A surface that mixes exposed hydrocarbon with charged groups poses a double problem for a binder, which must cover the nonpolar parts while leaving each charge either paired or in water. The site considered here, on a GIY-YIG nuclease family protein from Neisseriaceae, is of this kind, with aromatic, aliphatic, acidic and basic residues spread over helices, strands and loops. The binder is a 120-residue nanobody. All structures and binding effects described here are computed, and none has been measured.

The target sequence, possibly a single domain of the protein, is: MSYENILLAVDTLVRSPAVDYYLIGITRDVKGRRASYNSKAIGCKLFYILETDLDADSAIEMEERLFNEVTSNKQRLLYKKYNTLKRDNSHRASFGGRKGEDSNYSVYMAVWVKED

The starting nanobody is: DVQLVESGGGLVQAGGSLGLSCAASGTIFKYGLMGWYRQAPGKQREMVATSRGTSKTDYADSAKGRFTISRDNAKNTVYLQMNSLKPEDTAVYYCNYVRLSPSGGTESYWGQGTQVTVSS

Predicted structure:
């Protein structure tokens, strides 16, 4: 798995005019997390899996590295379109997982499309 | 941290109209869910109207055709226009905001409520 390829995919999606906001997180429960984002309260219809089968340490490092990169330059669409609540409080989307024996983490990208 | 402040409640005669507003302080996400709930004495709090973004609205059956929710994300404010009011609309009306929490779940914020009293 390549961090650079994940970042390229994120950047490519974010450049779409249809994308209003996005965020990146990690989870061991893709089905549950997708359902939570698609709930009426959150309303996030698009949910992409960027990587699978990570242990907790690798997933935490990946989420942190991606978050730091996409929020590193306020002039970029990667920054401008990152979920403003998470971005402006320097909070990653996920609680950060547990170190050690936990496995089967996925990295995801949740996307809010522009209203029409 | 988000604080919600309702205004516009009061006493009105049946058939009349009232406009409620709810100003939010703090960071609000454009696609977060805002809405109006009400609670009459001895009854459970019930949804009246919700809005996600500026265009995705939902209404309780008792409110359809009489109440209109609108939202101004630039002002962090949600409104409820109530027309053709009935005595059974008498309740405390609460503003609500739901957002994605820092820990990945959801957080719900409530205002203090504003009393609406509809006399016959």
């Amino acid at each position: 798995m390549s961090y650079e390829n994940i970042l390229l995919a994120v950047d490519t999606l974010v450049r779409s005019p249809a994308v209003d906001y996005y965020l990146i997180g990690i989870t061991r429960d893709v089905k549950g997390r997708r359902a939570s984002y698609n709930s009426k309260a959150i309303g996030c219809k698009l949910f992409y899996i960027l990587e699978t089968d990570l242990d907790a340490d690798s997933a935490i490092e990946m989420e942190e590295r991606l978050f730091n990169e996409v929020t590193s330059n306020k002039q970029r669409l990667l920054y401008k379109k990152y979920n403003t609540l998470k971005r402006d409080n320097s909070h990653r989307a996920s609680f950060g997982g547990r170190k050690g024996e936990d496995s089967n983490y996925s990295v995801y990208m949740a996307v809010w499309v522009k209203e029409d | 941290d988000v604080q919600l402040v309702e205004s516009g409640g009061g006493l009105v005669q049946a058939g009349g109209s009232l406009g409620l507003s709810c100003a939010a302080s703090g960071t609000i996400f454009k696609y977060g869910l805002m809405g109006w709930y009400r609670q009459a004495p001895g009854k459970q709090r019930e949804m009246v109207a919700t809005s996600r973004g500026t265009s995705k609205t939902d209404y309780a059956d008792s409110a359809k055709g009489r109440f209109t929710i609108s939202r101004d994300n630039a002002k962090n404010t949600v409104y409820l226009q109530m027309n053709s009011l009935k005595p059974e609309d008498t309740a405390v009306y609460y503003c609500n905001y739901v957002r994605l929490s820092p820990s990945g779940g959801t957080e719900s914020y409530w205002g203090q409520g504003t009393q609406v009293t509809v006399s016959s």

Numbering is sequential along each chain and follows no antibody scheme. In the starting model, CDR1 meets target residues D20, Y21 and W112, CDR2 reaches K40 and E115, and CDR3 lies against Y37, A41, I42 and L85. Each candidate is made from the best design so far and compared with it, and all mutations are in the binder.

The first candidate, D58Q, removes the charge of a CDR2 aspartate that forms a salt bridge with target K40. The mutation is expected to weaken binding and is not kept. The variant cannot be placed reliably on the target, so the lost charge pairing is only a plausible cause.

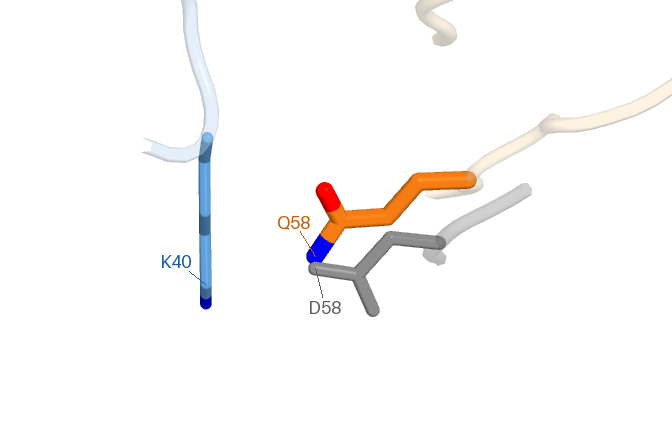
D58Q is shown beside target K40, with the old side chain in gray, the new one in orange and the target in blue. Only one of the repeated predictions is pictured each time, with dashes for its possible hydrogen bonds; the text counts only contacts that most of the models share.

R52L shortens and neutralizes a CDR2 arginine that rests against target G43. This variant is dropped, as it is predicted to bind far worse. No dependable arrangement of the complex emerges; leucine may lack the reach or shape to meet this target loop.

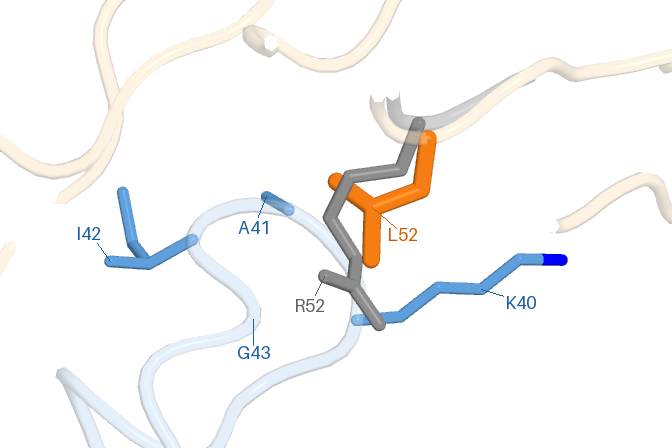
R52L is overlaid on the earlier pose, near target K40, A41, I42 and G43.

In CDR3, T106P replaces a threonine in contact with target I42. The computed outcome is a large loss of binding, with no well-defined complex. Proline restricts the backbone and removes its amide hydrogen, which may distort the loop.

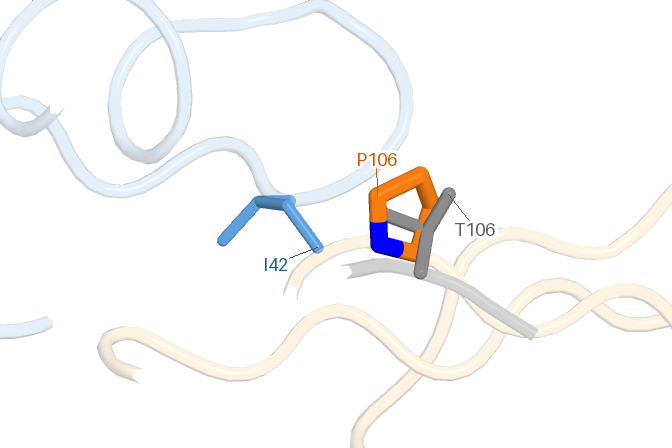
T106P is overlaid on the earlier pose, beside target I42.

G32F puts an aromatic ring on a CDR1 glycine that has no persistent contact with the target. The prediction is that G32F strengthens binding, and it becomes the best design so far. The ring lies against target I42, L85 and W112, and binder L33 gains a hydrogen bond between its backbone and that of target A41. Covering this nonpolar patch probably outweighs the loss of contacts from binder S55 to target E115 and from binder R99 to target L85.

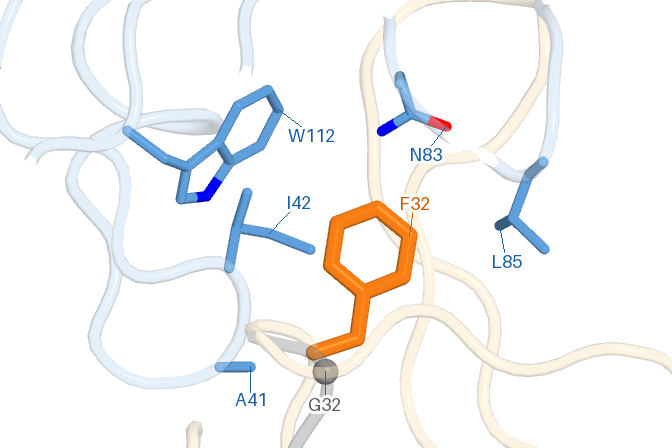
G32F is shown among target A41, I42, N83, L85 and W112.

Y31L/F32S/L33I alters that ring and both its neighbors. Binder Y31 hydrogen-bonds to target D20 and the V113 backbone and touches Y21, W112 and E115, while binder L33 adjoins target A41. The variant is discarded, with far weaker predicted binding and no trustworthy placement. Removing both aromatic rings is a likely cause, although the mutations cannot be judged separately.

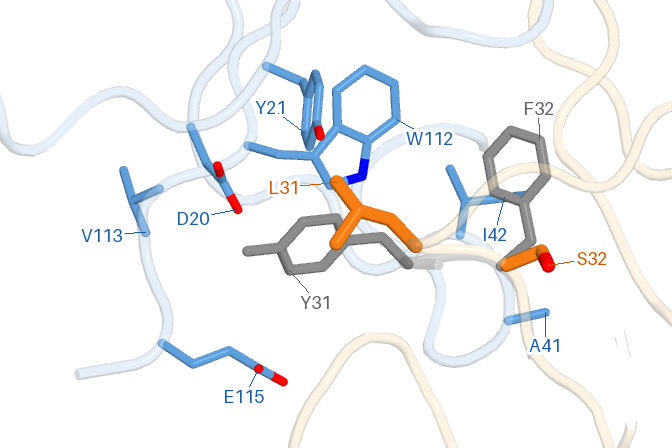
Y31L and F32S are overlaid on the earlier pose, with target D20, Y21, I42, W112 and nearby residues.

K30L replaces a CDR1 lysine that pairs with target D20 and lies along Y21. The modelled effect on binding is a large loss. The new contacts are uncertain, but leucine offers only hydrocarbon, which suggests that the positive charge facing D20 matters.

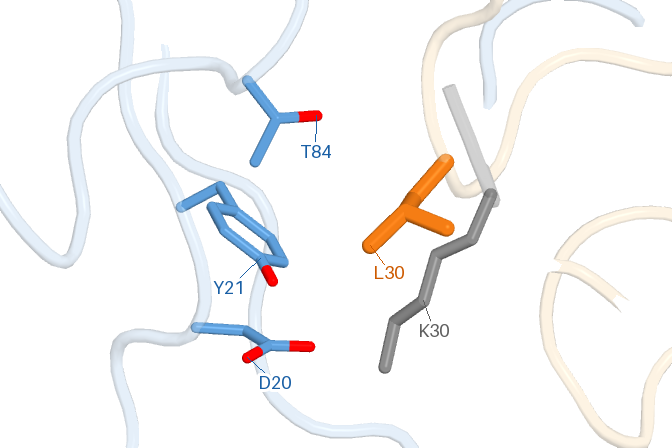
K30L is overlaid on the earlier pose, near target D20, Y21 and T84.

V98F enlarges a CDR3 valine that touches target A41. Binding is expected to stay about the same, and valine is retained. The phenylalanine still meets only A41, so its extra surface apparently finds nothing more to cover.

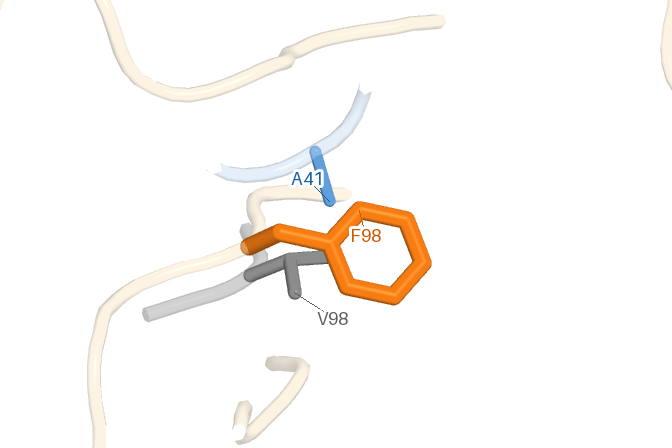
V98F is shown beside target A41.

L100Y exchanges a CDR3 leucine that sits against target Y37 and I42. This variant is set aside, since it is predicted to bind far worse. Tyrosine keeps the contact with I42 but loses Y37, perhaps because a long, flat ring fits poorly where the target helix meets the following loop.

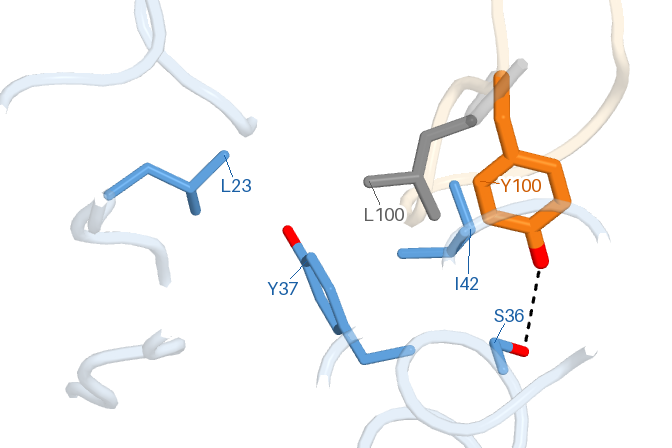
L100Y is shown with target L23, S36, Y37 and I42.

F32G/T54E/K56R removes the ring that covers target I42, L85 and W112 and also alters CDR2, where T54 hydrogen-bonds to target E115 and K56 grazes it. The predicted result is a large loss, and the G32F design stands. The binding geometry is unresolved, though the earlier gain from F32 makes its removal the leading suspect.

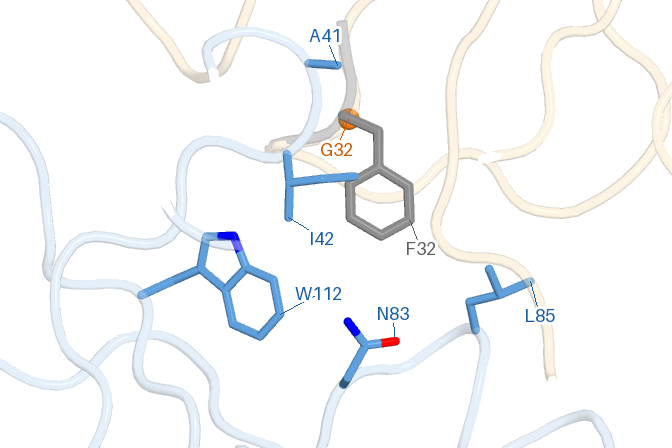
F32G is shown among target A41, I42, N83, L85 and W112.

T54E/K56R/P102Q combines the same CDR2 mutations near target E115 with replacement of a CDR3 proline that brushes target S94 and F95. Together they are expected to strengthen binding, and all three are carried forward. Binder E54 keeps only the backbone hydrogen bond to target E115, binder S55 regains its bond to that glutamate, and Q102 remains peripheral. Binder R56 and R52, however, approach the like charges of target K45 and K40 respectively, and D58 loses its salt bridge. These contacts do not readily explain the gain, but the result further implicates F32G in the preceding loss.

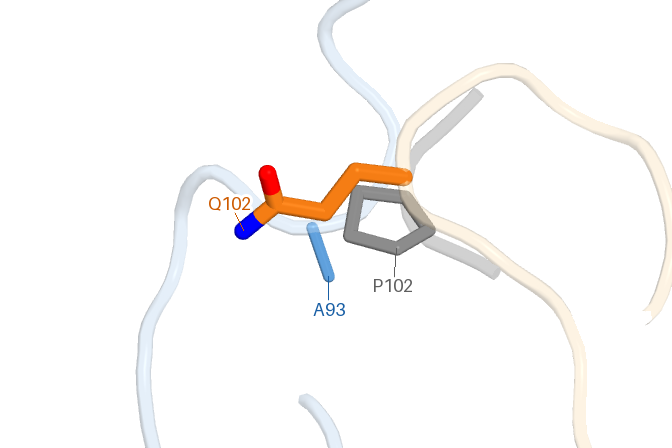
P102Q is shown near target A93.

F32G/L33Q/E54T changes residues that now touch target I42 and W112, A41, and E115, respectively. The variant is rejected, with much poorer computed binding. Q33 preserves the contacts with A41 and T54 recovers its side-chain hydrogen bond, but G32 only skims A41. The vacated nonpolar patch probably contributes, although the other mutations may share the cost.

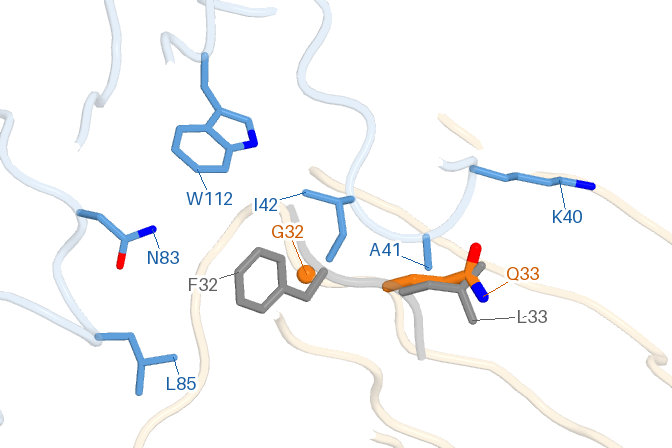
F32G and L33Q are shown with target K40, A41, I42, N83, L85 and W112.

F29Y/R56Y/Q102P adds a hydroxyl to a CDR1 ring lying against target Y21, N83 and W112, replaces the arginine near target K45, and restores proline beside target A93 to F95. The predicted consequence is a large loss of binding, without a credible model of the complex. The hydroxyl may be hard to accommodate among the target's rings, but its effect is not isolated.

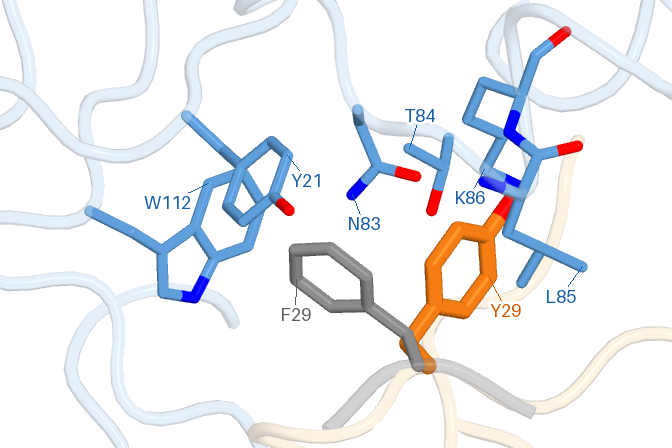
F29Y is overlaid on the earlier pose, with target Y21, N83 to K86, and W112.

T106V swaps the hydroxyl of the threonine touching target I42 for a methyl group. It is expected to leave binding essentially unchanged and is not adopted. Valine touches target S36 as well as I42, while binder G104 loses its backbone hydrogen bond to S36. The position seems to tolerate a residue of threonine's shape, in contrast to proline.

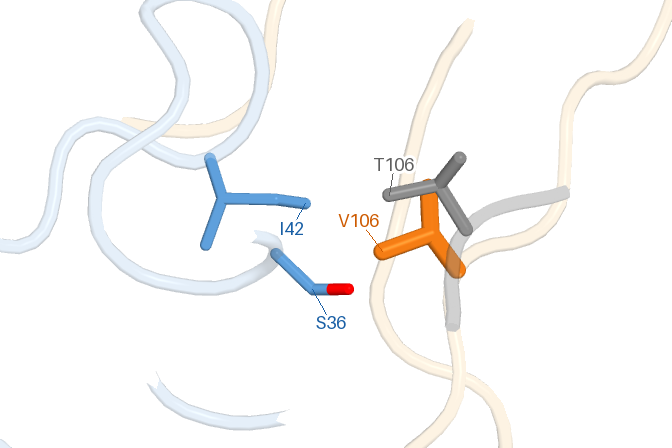
T106V is shown beside target S36 and I42.

L33Q, on its own, makes the side chain against target A41 polar. The variant is dropped for weaker predicted binding. Glutamine retains both that contact and the backbone hydrogen bond, while binder R52 shifts toward target A41, I42 and the K40 backbone. The contacts offer no clear reason for the loss.

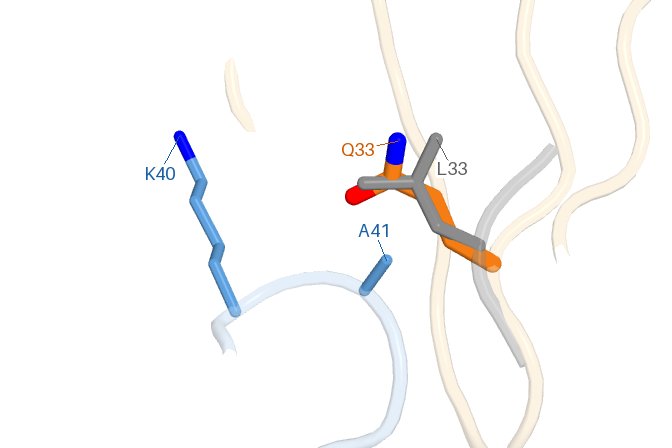
L33Q is shown beside target K40 and A41.

S101G removes the side chain of a CDR3 serine with no lasting target contact. The computed outcome is no appreciable change, so serine stays. Glycine likewise makes no stable contact, consistent with a side chain that contributes little.

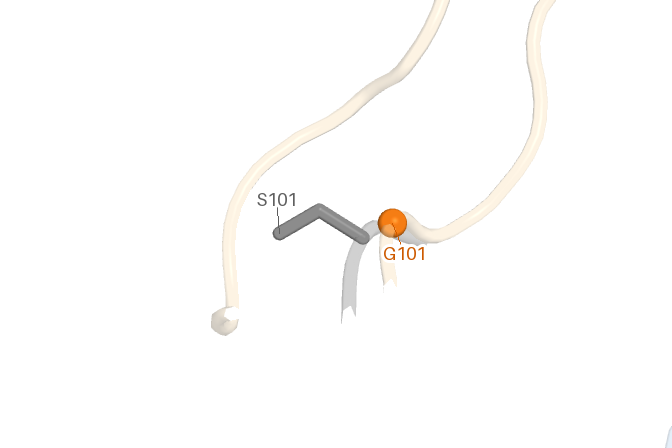
S101G is shown with no target residue close enough to be drawn.

T27N/S55T/G104R involves all three binding loops: T27 touches target L85, S55 hydrogen-bonds to target E115, and the G104 backbone bonds to target S36. The combination is expected to weaken binding greatly and is not kept. The nanobody shifts, bringing N27 to target T84 and K86 and R104 to target F95, while T55 scarcely reaches E115. Binder K30 and Y31 lose their bonds to target D20, and binder F29 leaves target Y21. Disruption of these CDR1 contacts probably explains the loss, but which mutation causes the shift is unknown.

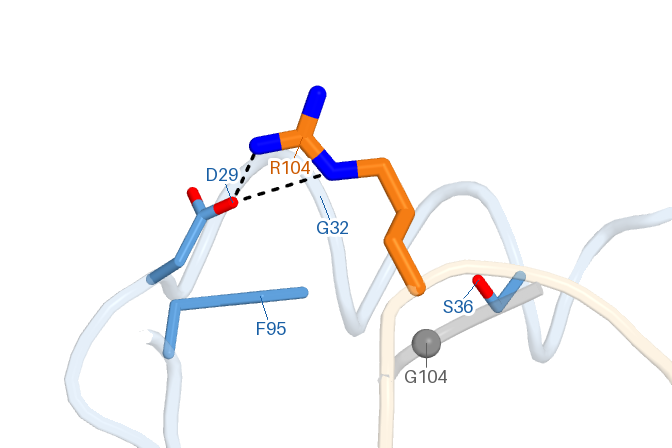
G104R is shown with target D29, G32, S36 and F95, with the earlier binder overlaid on the variant's pose.

R52W replaces the arginine that now lies against the similarly charged target K40. The variant brings no clear gain or loss in predicted binding, and arginine is retained. Tryptophan keeps the K40 contact and binder D58 recovers its salt bridge, but binder S55 loses its bonds to target E115, so the changes may cancel. Taken with R52L, made in an earlier background, this suggests that size matters more here than charge.

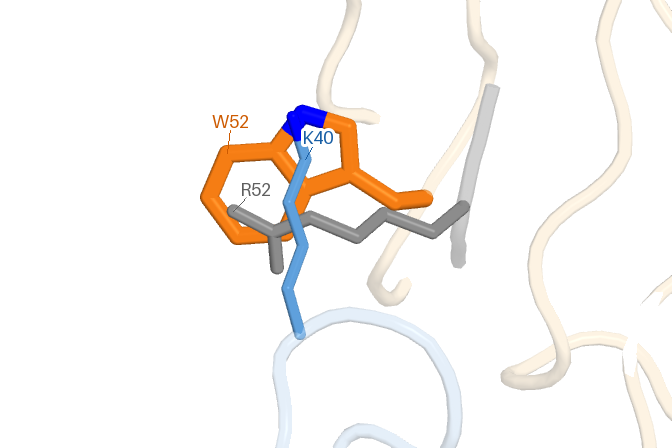
R52W is shown beside target K40.

L33Q/Y97D/T106V joins the mutations facing target A41 and I42 with replacement of a CDR3 tyrosine in marginal contact with target L85. The predicted outcome is improved binding, and all three are kept. Q33 maintains its contacts with A41, V106 meets target S36, Y37 and I42, and D97 has no persistent target partner. Binder T27, R99 and S101 gain contacts with target T84, L85 and K86 respectively, whereas binder S55 loses its bonds to E115 and binder L100 leaves I42. Since L33Q alone is unfavorable and T106V neutral, Y97D or an interplay among the mutations may reposition CDR3, but Y97D is never tested alone.

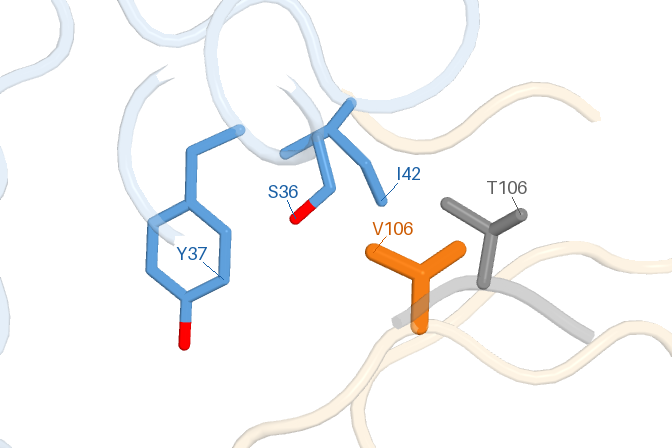
T106V is shown with target S36, Y37 and I42.

The best design overall is therefore G32F/L33Q/T54E/K56R/Y97D/P102Q/T106V. It is predicted to bind far better than the starting nanobody, and its interface is modelled with confidence.

Its sequence is: DVQLVESGGGLVQAGGSLGLSCAASGTIFKYFQMGWYRQAPGKQREMVATSRGESRTDYADSAKGRFTISRDNAKNTVYLQMNSLKPEDTAVYYCNDVRLSQSGGVESYWGQGTQVTVSS

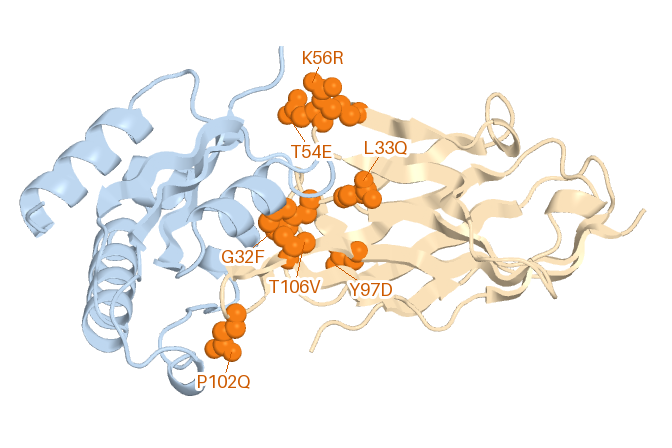
The whole final complex is shown with the target in pale blue, the binder in pale orange and the side chains that differ from the start as orange spheres.

The predictions favor an interface anchored by CDR1. The clearest evidence supports phenylalanine at binder position 32, covering target I42, L85 and W112, and lysine at position 30, paired with target D20. Binder F29 and Y31 add rings against target Y21 and W112, although they are varied only alongside other residues. In CDR3, leucine at position 100 suits target Y37, and threonine or valine at 106 suits target I42. In CDR2, the models prefer a large residue at 52 and aspartate at 58 near target K40, while the backbone at 54 holds target E115.

The changes that the predictions disfavor are removal of the CDR1 rings, neutralization of K30 or D58, leucine at 52, tyrosine at 100, proline at 106, and combinations that draw CDR1 away from target D20. Added bulk at 98 brings no expected benefit. The mutations at 33, 54, 56, 97, 102 and 106 are favored only in the groups in which they arise, and glutamine at 33 is predicted to weaken binding when introduced alone.